Side-chain preferences of a nanobody against a phage head-tail adaptor

The surface that this nanobody covers on a head-tail adaptor from a Lactobacillaceae phage is a patch of β-strands, rich in aliphatic and aromatic side chains and bordered by more polar loops. Every structure described here is modeled, and every effect on binding is a prediction from those models rather than a measurement.

The target sequence is: MQHRLTNFNQGVVHFGTIETKRNANREKIGFEFNEAGLLFFNYRQIRVEDQDYFKVAKDSMANLKIETYYYNSIDKESHKAVINGDYYEITAIDPSNDRRTMFWYLVKKGALNALY

The starting nanobody sequence is: EVQLVESGGRLVRTGGSLRLSCAASGSTSRIQAEGWFRQAPGKEREVVALINTGRGTTWHADFVKGRFTISRDNAKNTVYLQMNSLKPEDTAVYYCAAALKGRDRIYWGQGTQVTVSS

A model of the two together, with the target as the first chain:
């Protein structure tokens, strides 16, 4: 397709850090998500040239590609992404050449509530 | 947990200008992203412009770039869309949208009608 629809109306991606959660006895019982921000997004089709951005074995079931407008405060090293209750490792952020939008390359790690 | 109320939509002539407003109430301190979307009869709802509430970073769709400008008054919890050089194809219901920290849903207003006559 020569151009794509830029709607950013398919969902909300939250980004932030995951911190250790402890019980009253200070025992580690899981993790919790500390949200730093959010953006509207659209899902995007994963193409053959995208595979290296996921930095994992080429199992596509866990891979997700989304697009948001360009936002320069995503720290892929410390941030995780959360979409509809599932959390993802951010393996790459790829801004468009004109820096109007950016792709996120995500690998699903699990349901957020399973961290409790 | 937020209510969004759009206003300012009306009939204008081609080449004219119009400013839309969207007042937010409720859990407004949790708003982190807002935007304007539009829907013409028989078409999909499409993004017009987006704004990050904290940083004020904005984005505009290519079809309105140079003509429309999104802005926000943080004190009034109100987002605006300044529309210049209006064309008949801009005729649509314009919707305000917001997204909140800790919520997955997009919150929508009920819309305001903009009609651009030839």
């Amino acid at each position: 397709m020569q151009h794509r629809l830029t709607n950013f109306n398919q969902g909300v991606v939250h980004f932030g850090t995951i911190e250790t959660k402890r019980n009253a006895n200070r025992e580690k019982i899981g993790f919790e998500f500390n949200e730093a921000g959010l953006l509207f997004f659209n899902y995007r089709q994963i193409r053959v040239e995208d595979q290296d951005y996921f930095k994992v074995a080429k199992d596509s079931m866990a891979n997700l590609k989304i697009e948001t407008y360009y936002y320069n405060s995503i720290d892929k090293e410390s941030h995780k992404a959360v979409i509809n209750g599932d959390y993802y490792e951010i393996t790459a952020i790829d801004p468009s050449n004109d820096r109007r939008t950016m792709f996120w390359y995500l690998v699903k790690k699990g349901a957020l509530n399973a961290l409790y | 947990e937020v209510q969004l109320v759009e206003s300012g939509g009306r009939l204008v002539r081609t080449g004219g200008s119009l400013r839309l407003s969207c007042a937010a109430s409720g859990s407004t301190s949790r708003i982190q992203a807002e935007g304007w979307f539009r829907q013409a009869p028989g078409k999909e709802r499409e993004v017009v412009a987006l704004i990050n509430t904290g940083r004020g970073t904005t984005w505009h769709a290519d079809f309105v770039k140079g003509r429309f400008t999104i802005s926000r008054d943080n004190a009034k919890n109100t987002v605006y869309l300044q529309m210049n050089s209006l064309k008949p194809e801009d005729t649509a219901v314009y919707y305000c949208a917001a997204a909140l920290k800790g919520r997955d849903r997009i919150y929508w207003g009920q819309g305001t009608q903009v009609t651009v006559s030839s």

Numbering runs sequentially along each chain and follows no antibody scheme. At the start, binder Ala33, Leu50, Ala99 and Ile106 surround target Phe40. Binder Trp59 lies against target Phe8, Tyr69 and Arg100, and binder Asp62 forms a salt bridge with that arginine. Each design is made from the best design so far, and its edits are carried forward only where stated.

The first design is Arg55→Asn + Leu100→Tyr. Arg55 in CDR2 grazes target Tyr71, and Leu100 in CDR3 grazes target His14 and Leu38. Relative to the start, the pair seems to disfavor complex formation in the model. Asn55 only brushes target Glu35, Tyr100 finds no lasting partner, and the nanobody shifts on the surface. Neither edit can be blamed alone.

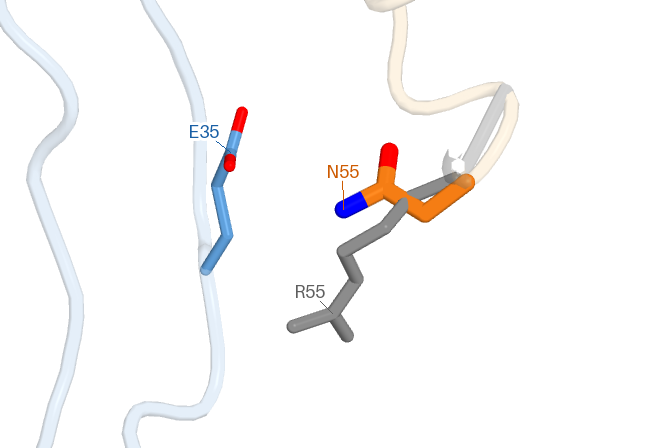
Arg55→Asn near target Glu35, with the old binder laid onto the new pose, the old side chain gray, the new one orange and the target blue. The close-ups each come from a single predicted structure, whose polar contacts are dashed; the discussion ignores those that don't recur across predictions.

Ala98→Val + Ala99→Tyr enlarges adjacent CDR3 residues. Ala98 scarcely reaches target Phe40, whereas Ala99 rests on target Val12, Leu38 and Phe40. For this variant, binding is predicted to deteriorate. Tyr99 meets target Gly11, Val12 and Phe40, but the pose moves and binder Trp59 leaves target Tyr69. The added bulk probably does not fit the original arrangement.

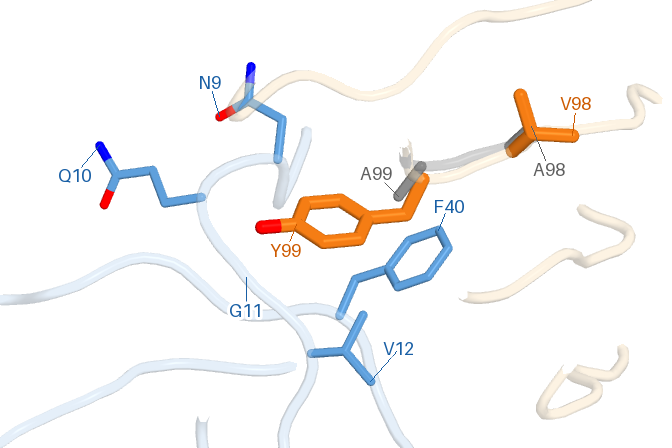
Ala98→Val + Ala99→Tyr near target Gly11, Val12 and Phe40, with the old binder laid onto the new pose.

Ala33→Ile + Asp104→Tyr alters a CDR1 contact with target Phe40 and a CDR3 residue that skims target Val12, His14, Asn84 and Gly85. With both edits in place, the target is expected to be engaged better than by the start, and both are carried forward. Ile33 spans target Leu38, Leu39 and Phe40, while Tyr104 lies against target His14, Val82, Asn84 and Gly85. Each plausibly buries more surface, although their shares cannot be separated.

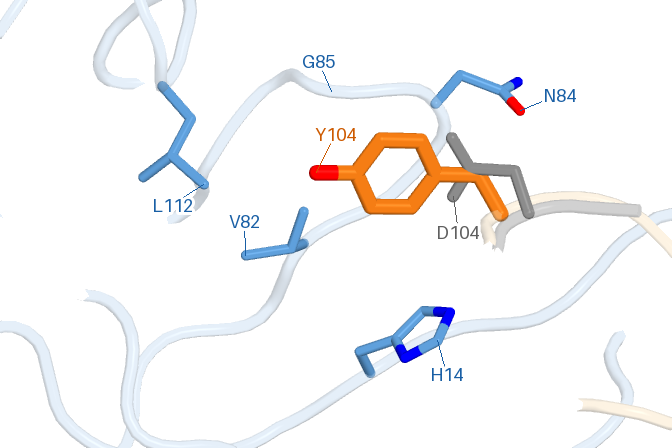
Asp104→Tyr among target His14, Val82, Asn84, Gly85 and Leu112.

Ala99→Ile replaces the methyl group that now sits on target Val12 and Phe40. The computed outcome is a strongly destabilized complex. No reliable pose emerges, so new contacts cannot be assigned. Together with the tyrosine design, this suggests a tight space in which branching close to the backbone is especially awkward.

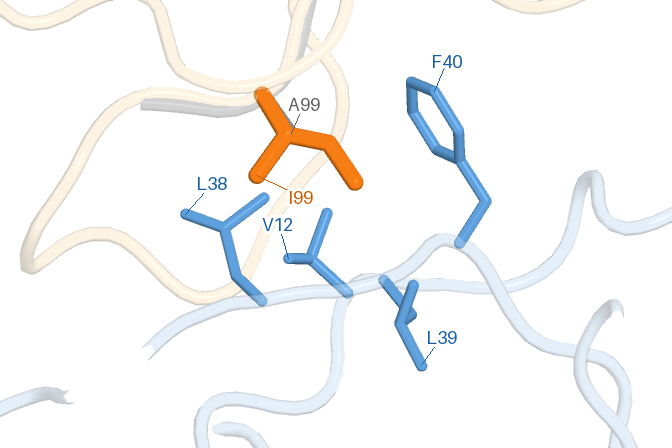
Ala99→Ile laid onto the earlier pose, near target Val12, Leu38, Leu39 and Phe40.

In Ile33→Ala + Lys101→Pro, the outgoing isoleucine covers target Leu38, Leu39 and Phe40, and the CDR3 lysine leans on target Glu35. When introduced into this binder, the edits severely impair predicted binding. The nanobody cannot be placed with confidence. Lost hydrophobic contact, a proline constraint on CDR3, or both could be responsible.

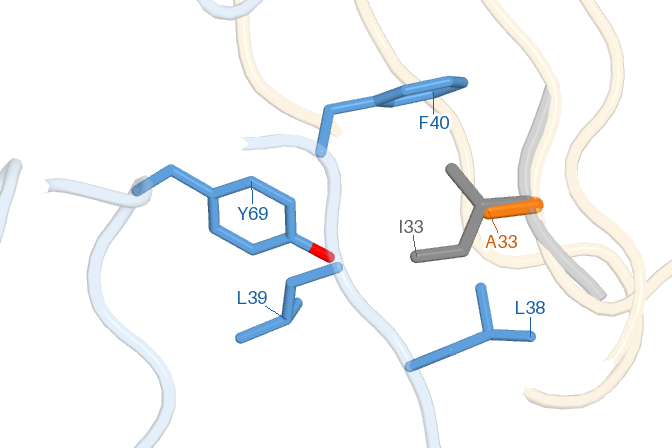
Ile33→Ala laid onto the earlier pose, near target Leu38, Leu39, Phe40 and Tyr69.

Gln32→Arg changes a CDR1 residue lying against target Leu38. Relative to the best design so far, it seems to favor complex formation in the model, and it is kept. Arg32 touches the same leucine, while binder Trp59 gains packing against target Arg100 and binder Trp108 against target Asn9. The local contact does not explain the improvement.

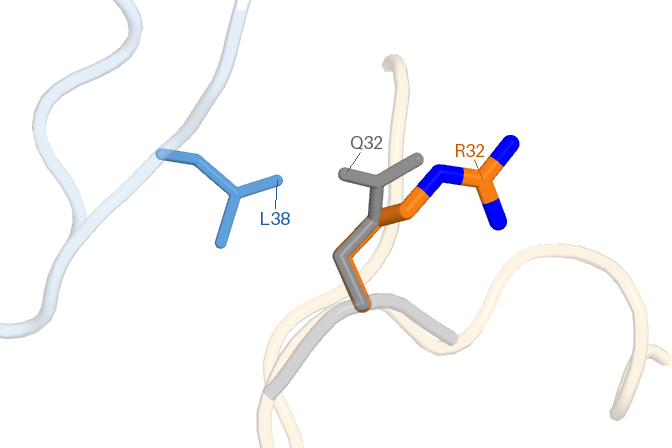
Gln32→Arg beside target Leu38.

Arg55→Leu replaces a side chain in glancing contact with target Tyr71 and Ser73. For this variant, binding is predicted to improve, and the edit is carried forward. Leu55 settles against target Phe15, Leu39 and Tyr71, a hydrophobic cluster that probably suits it better than a charged residue. Nearby, binder Asn52 and Thr57 gain hydrogen bonds to target Tyr69, and Asn52 also bonds to the backbone of target Leu38.

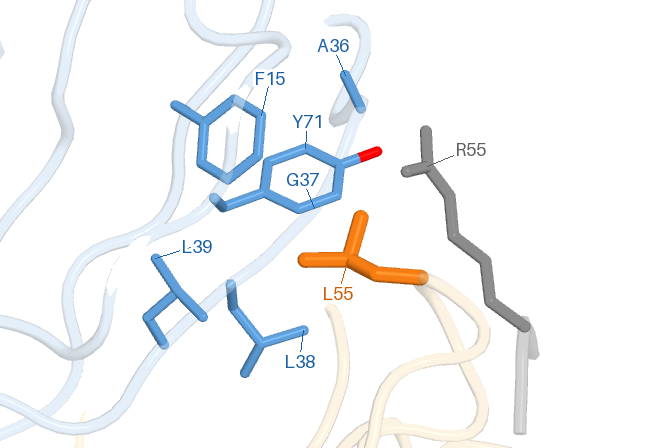
Arg55→Leu near target Phe15, Leu39 and Tyr71, with the old binder laid onto the new pose.

Leu55→Tyr puts an aromatic ring where leucine meets target Phe15, Leu39 and Tyr71. With it in place, the target is expected to be engaged worse than by the best design so far. Tyr55 holds no stable contact, and the hydrogen bonds from binder Asn52 and Thr57 disappear. The site appears to prefer a compact nonpolar group to a long, rigid one.

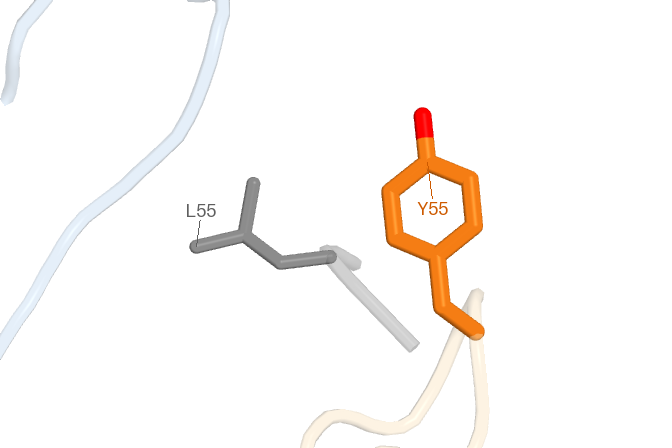
Leu55→Tyr, with the old binder laid onto the new pose and no target residue close enough to draw.

Ile106→Thr shortens a CDR3 side chain that covers target Asn9, Gly11 and Phe40. The computed outcome is a complex of about the same stability. Thr106 retains only Phe40, and binder Trp108 loses target Asn9, which suggests that the lost contacts contribute little.

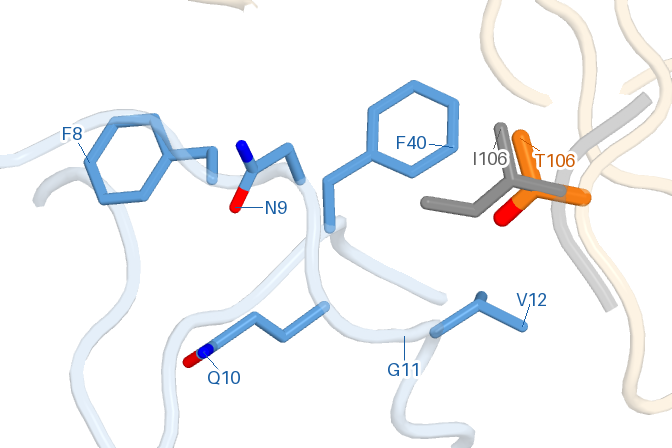
Ile106→Thr near target Asn9, Gly11 and Phe40.

Gly102→His adds a side chain where CDR3 brushes target His14 and Glu35. When introduced into this binder, it has essentially no effect on predicted binding. His102 touches the same residues just as lightly, and binder Lys101 loses its contact with Glu35. The new ring probably faces mostly solvent.

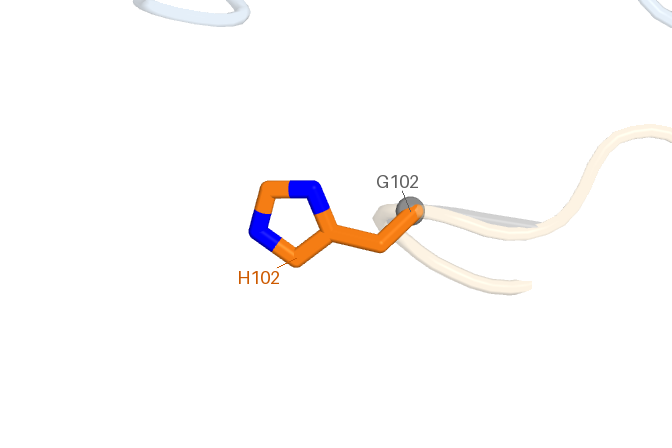
Gly102→His, with no target residue close enough to draw.

Leu50→Val + Asn52→Asp alters CDR2, where Leu50 rests on target Phe40 and Tyr69, and Asn52 hydrogen-bonds to target Tyr69 and the Leu38 backbone. Relative to the best design so far, the pair seems to leave modeled complex formation unaffected. Val50 keeps both partners, but Asp52 disengages and binder Leu55 leaves its cluster. New contacts from binder Ile33, Ala97 and Ala99 to the target strand bearing Phe40 may compensate.

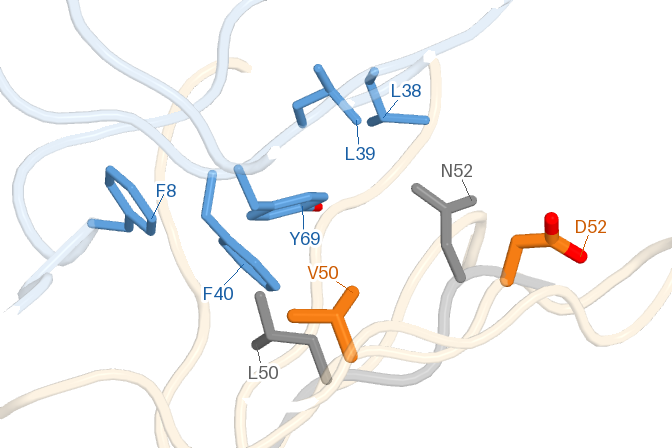
Leu50→Val + Asn52→Asp near target Leu38, Phe40 and Tyr69.

Arg32→Lys exchanges one basic residue for another against target Leu38. For this variant, binding is predicted to persist largely unchanged. Lys32 keeps the contact, presumably because its aliphatic stem serves as well as that of arginine.

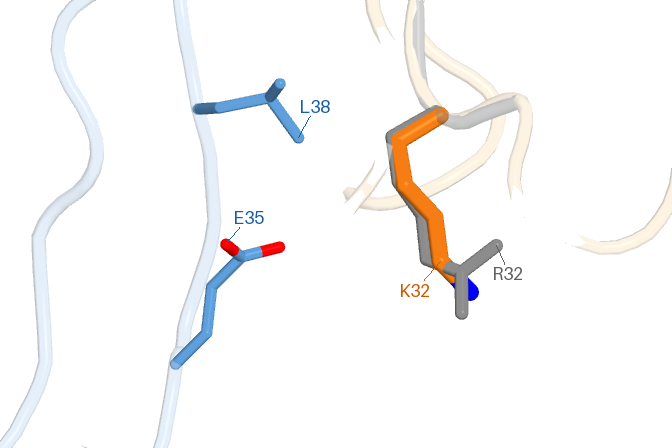
Arg32→Lys near target Glu35 and Leu38.

Thr57→Ser removes a methyl group from a CDR2 residue that hydrogen-bonds to target Tyr69 and touches target Tyr71. With serine in place, the target is expected to be engaged about as well as before. The hydrogen bond survives while the Tyr71 contact is lost, so the methyl appears dispensable.

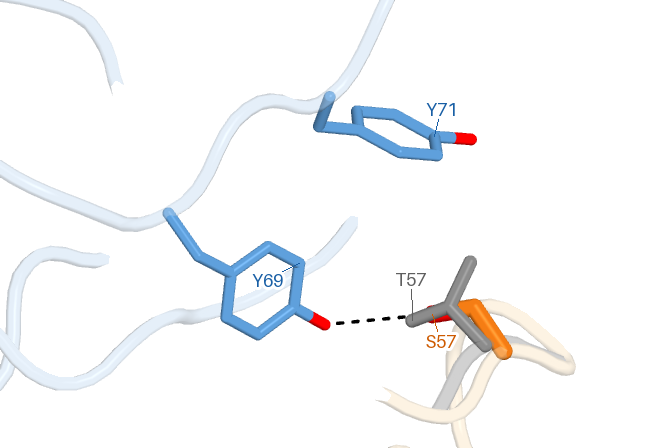
Thr57→Ser beside target Tyr69 and Tyr71.

Tyr104→Phe removes the hydroxyl from the ring lying on target His14, Val82, Asn84 and Gly85. The computed outcome is an essentially unchanged complex. Phe104 preserves all these contacts, implying that the ring does the work.

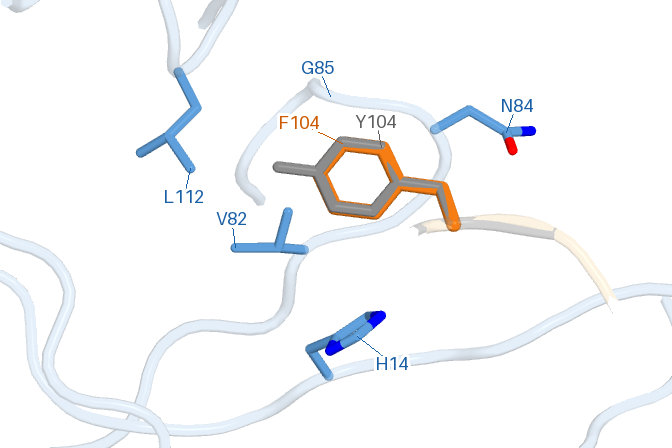
Tyr104→Phe among target His14, Val82, Asn84, Gly85 and Leu112.

Leu50→Tyr enlarges the residue that meets target Phe40 and Tyr69. When introduced into this binder, it impairs predicted binding. Tyr50 keeps Phe40 but loses Tyr69, and binder Trp108 parts from target Asn9. A space that accepts leucine or valine is probably too confined for a phenol ring.

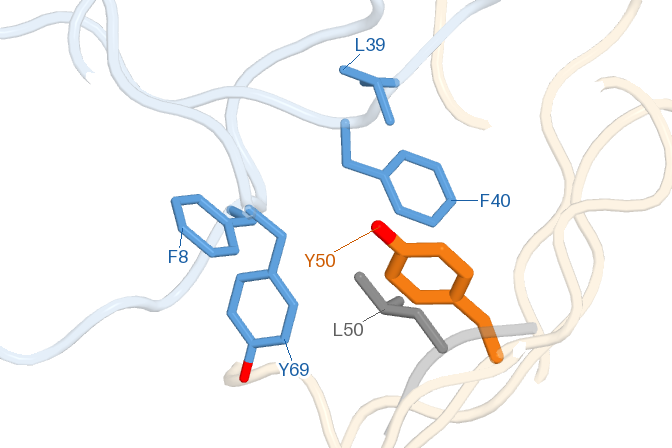
Leu50→Tyr near target Phe8, Leu39, Phe40 and Tyr69.

In Ile33→Tyr + Asn52→Met, the outgoing isoleucine touches target Leu38 and Phe40, and the asparagine bonds to target Tyr69 and the Leu38 backbone. For this variant, binding is predicted to deteriorate. Tyr33 covers target Leu38, Leu39 and Phe40, and Met52 reaches target Tyr71, but the asparagine's hydrogen bonds and the packing of binder Leu55 vanish. Similar losses are tolerated in the Asp52 design, so added bulk may matter here, although neither edit is tested alone.

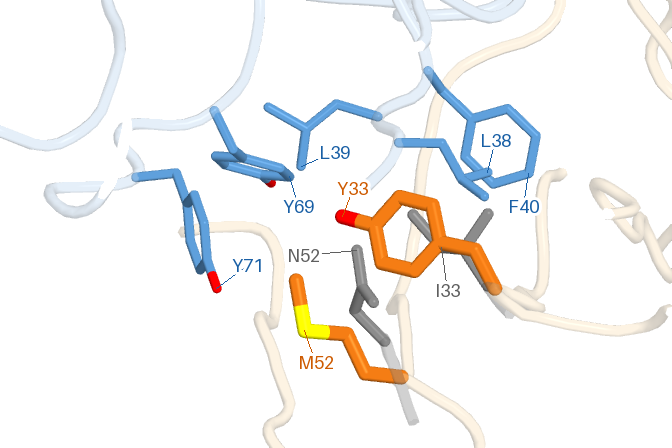
Ile33→Tyr + Asn52→Met near target Leu38, Leu39, Phe40, Tyr69 and Tyr71.

The best design overall carries Gln32→Arg + Ala33→Ile + Arg55→Leu + Asp104→Tyr. It is predicted to bind far better than the start, and its interface is modeled with confidence.

Its sequence is: EVQLVESGGRLVRTGGSLRLSCAASGSTSRIRIEGWFRQAPGKEREVVALINTGLGTTWHADFVKGRFTISRDNAKNTVYLQMNSLKPEDTAVYYCAAALKGRYRIYWGQGTQVTVSS

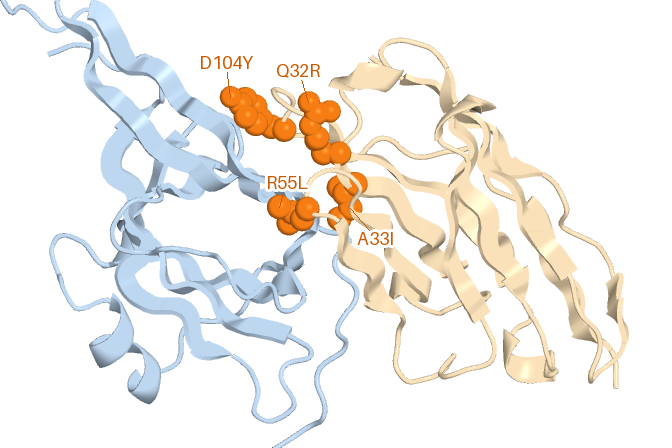
The whole final complex, with the target pale blue, the binder pale orange and the side chains that differ from the start as orange spheres.

The predictions favor a binder that surrounds target Phe40 with closely fitted aliphatic side chains: isoleucine at binder position 33, leucine or perhaps valine at 50, alanine at 99, and isoleucine at 106, where threonine also serves. Around this core, they favor leucine at 55 for the target's Phe15, Leu39 and Tyr71 cluster, an aromatic ring at 104 against target His14 and Val82, and arginine or lysine at 32. The best design also retains a hydroxyl at 57 for target Tyr69, along with Trp59 and Asp62 against target Arg100, although the need for these is untested. The models disfavor bulk at 99 and tyrosine at 50 or 55, as well as the pairings of Ala33 with Pro101, Tyr33 with Met52, and Asn55 with Tyr100.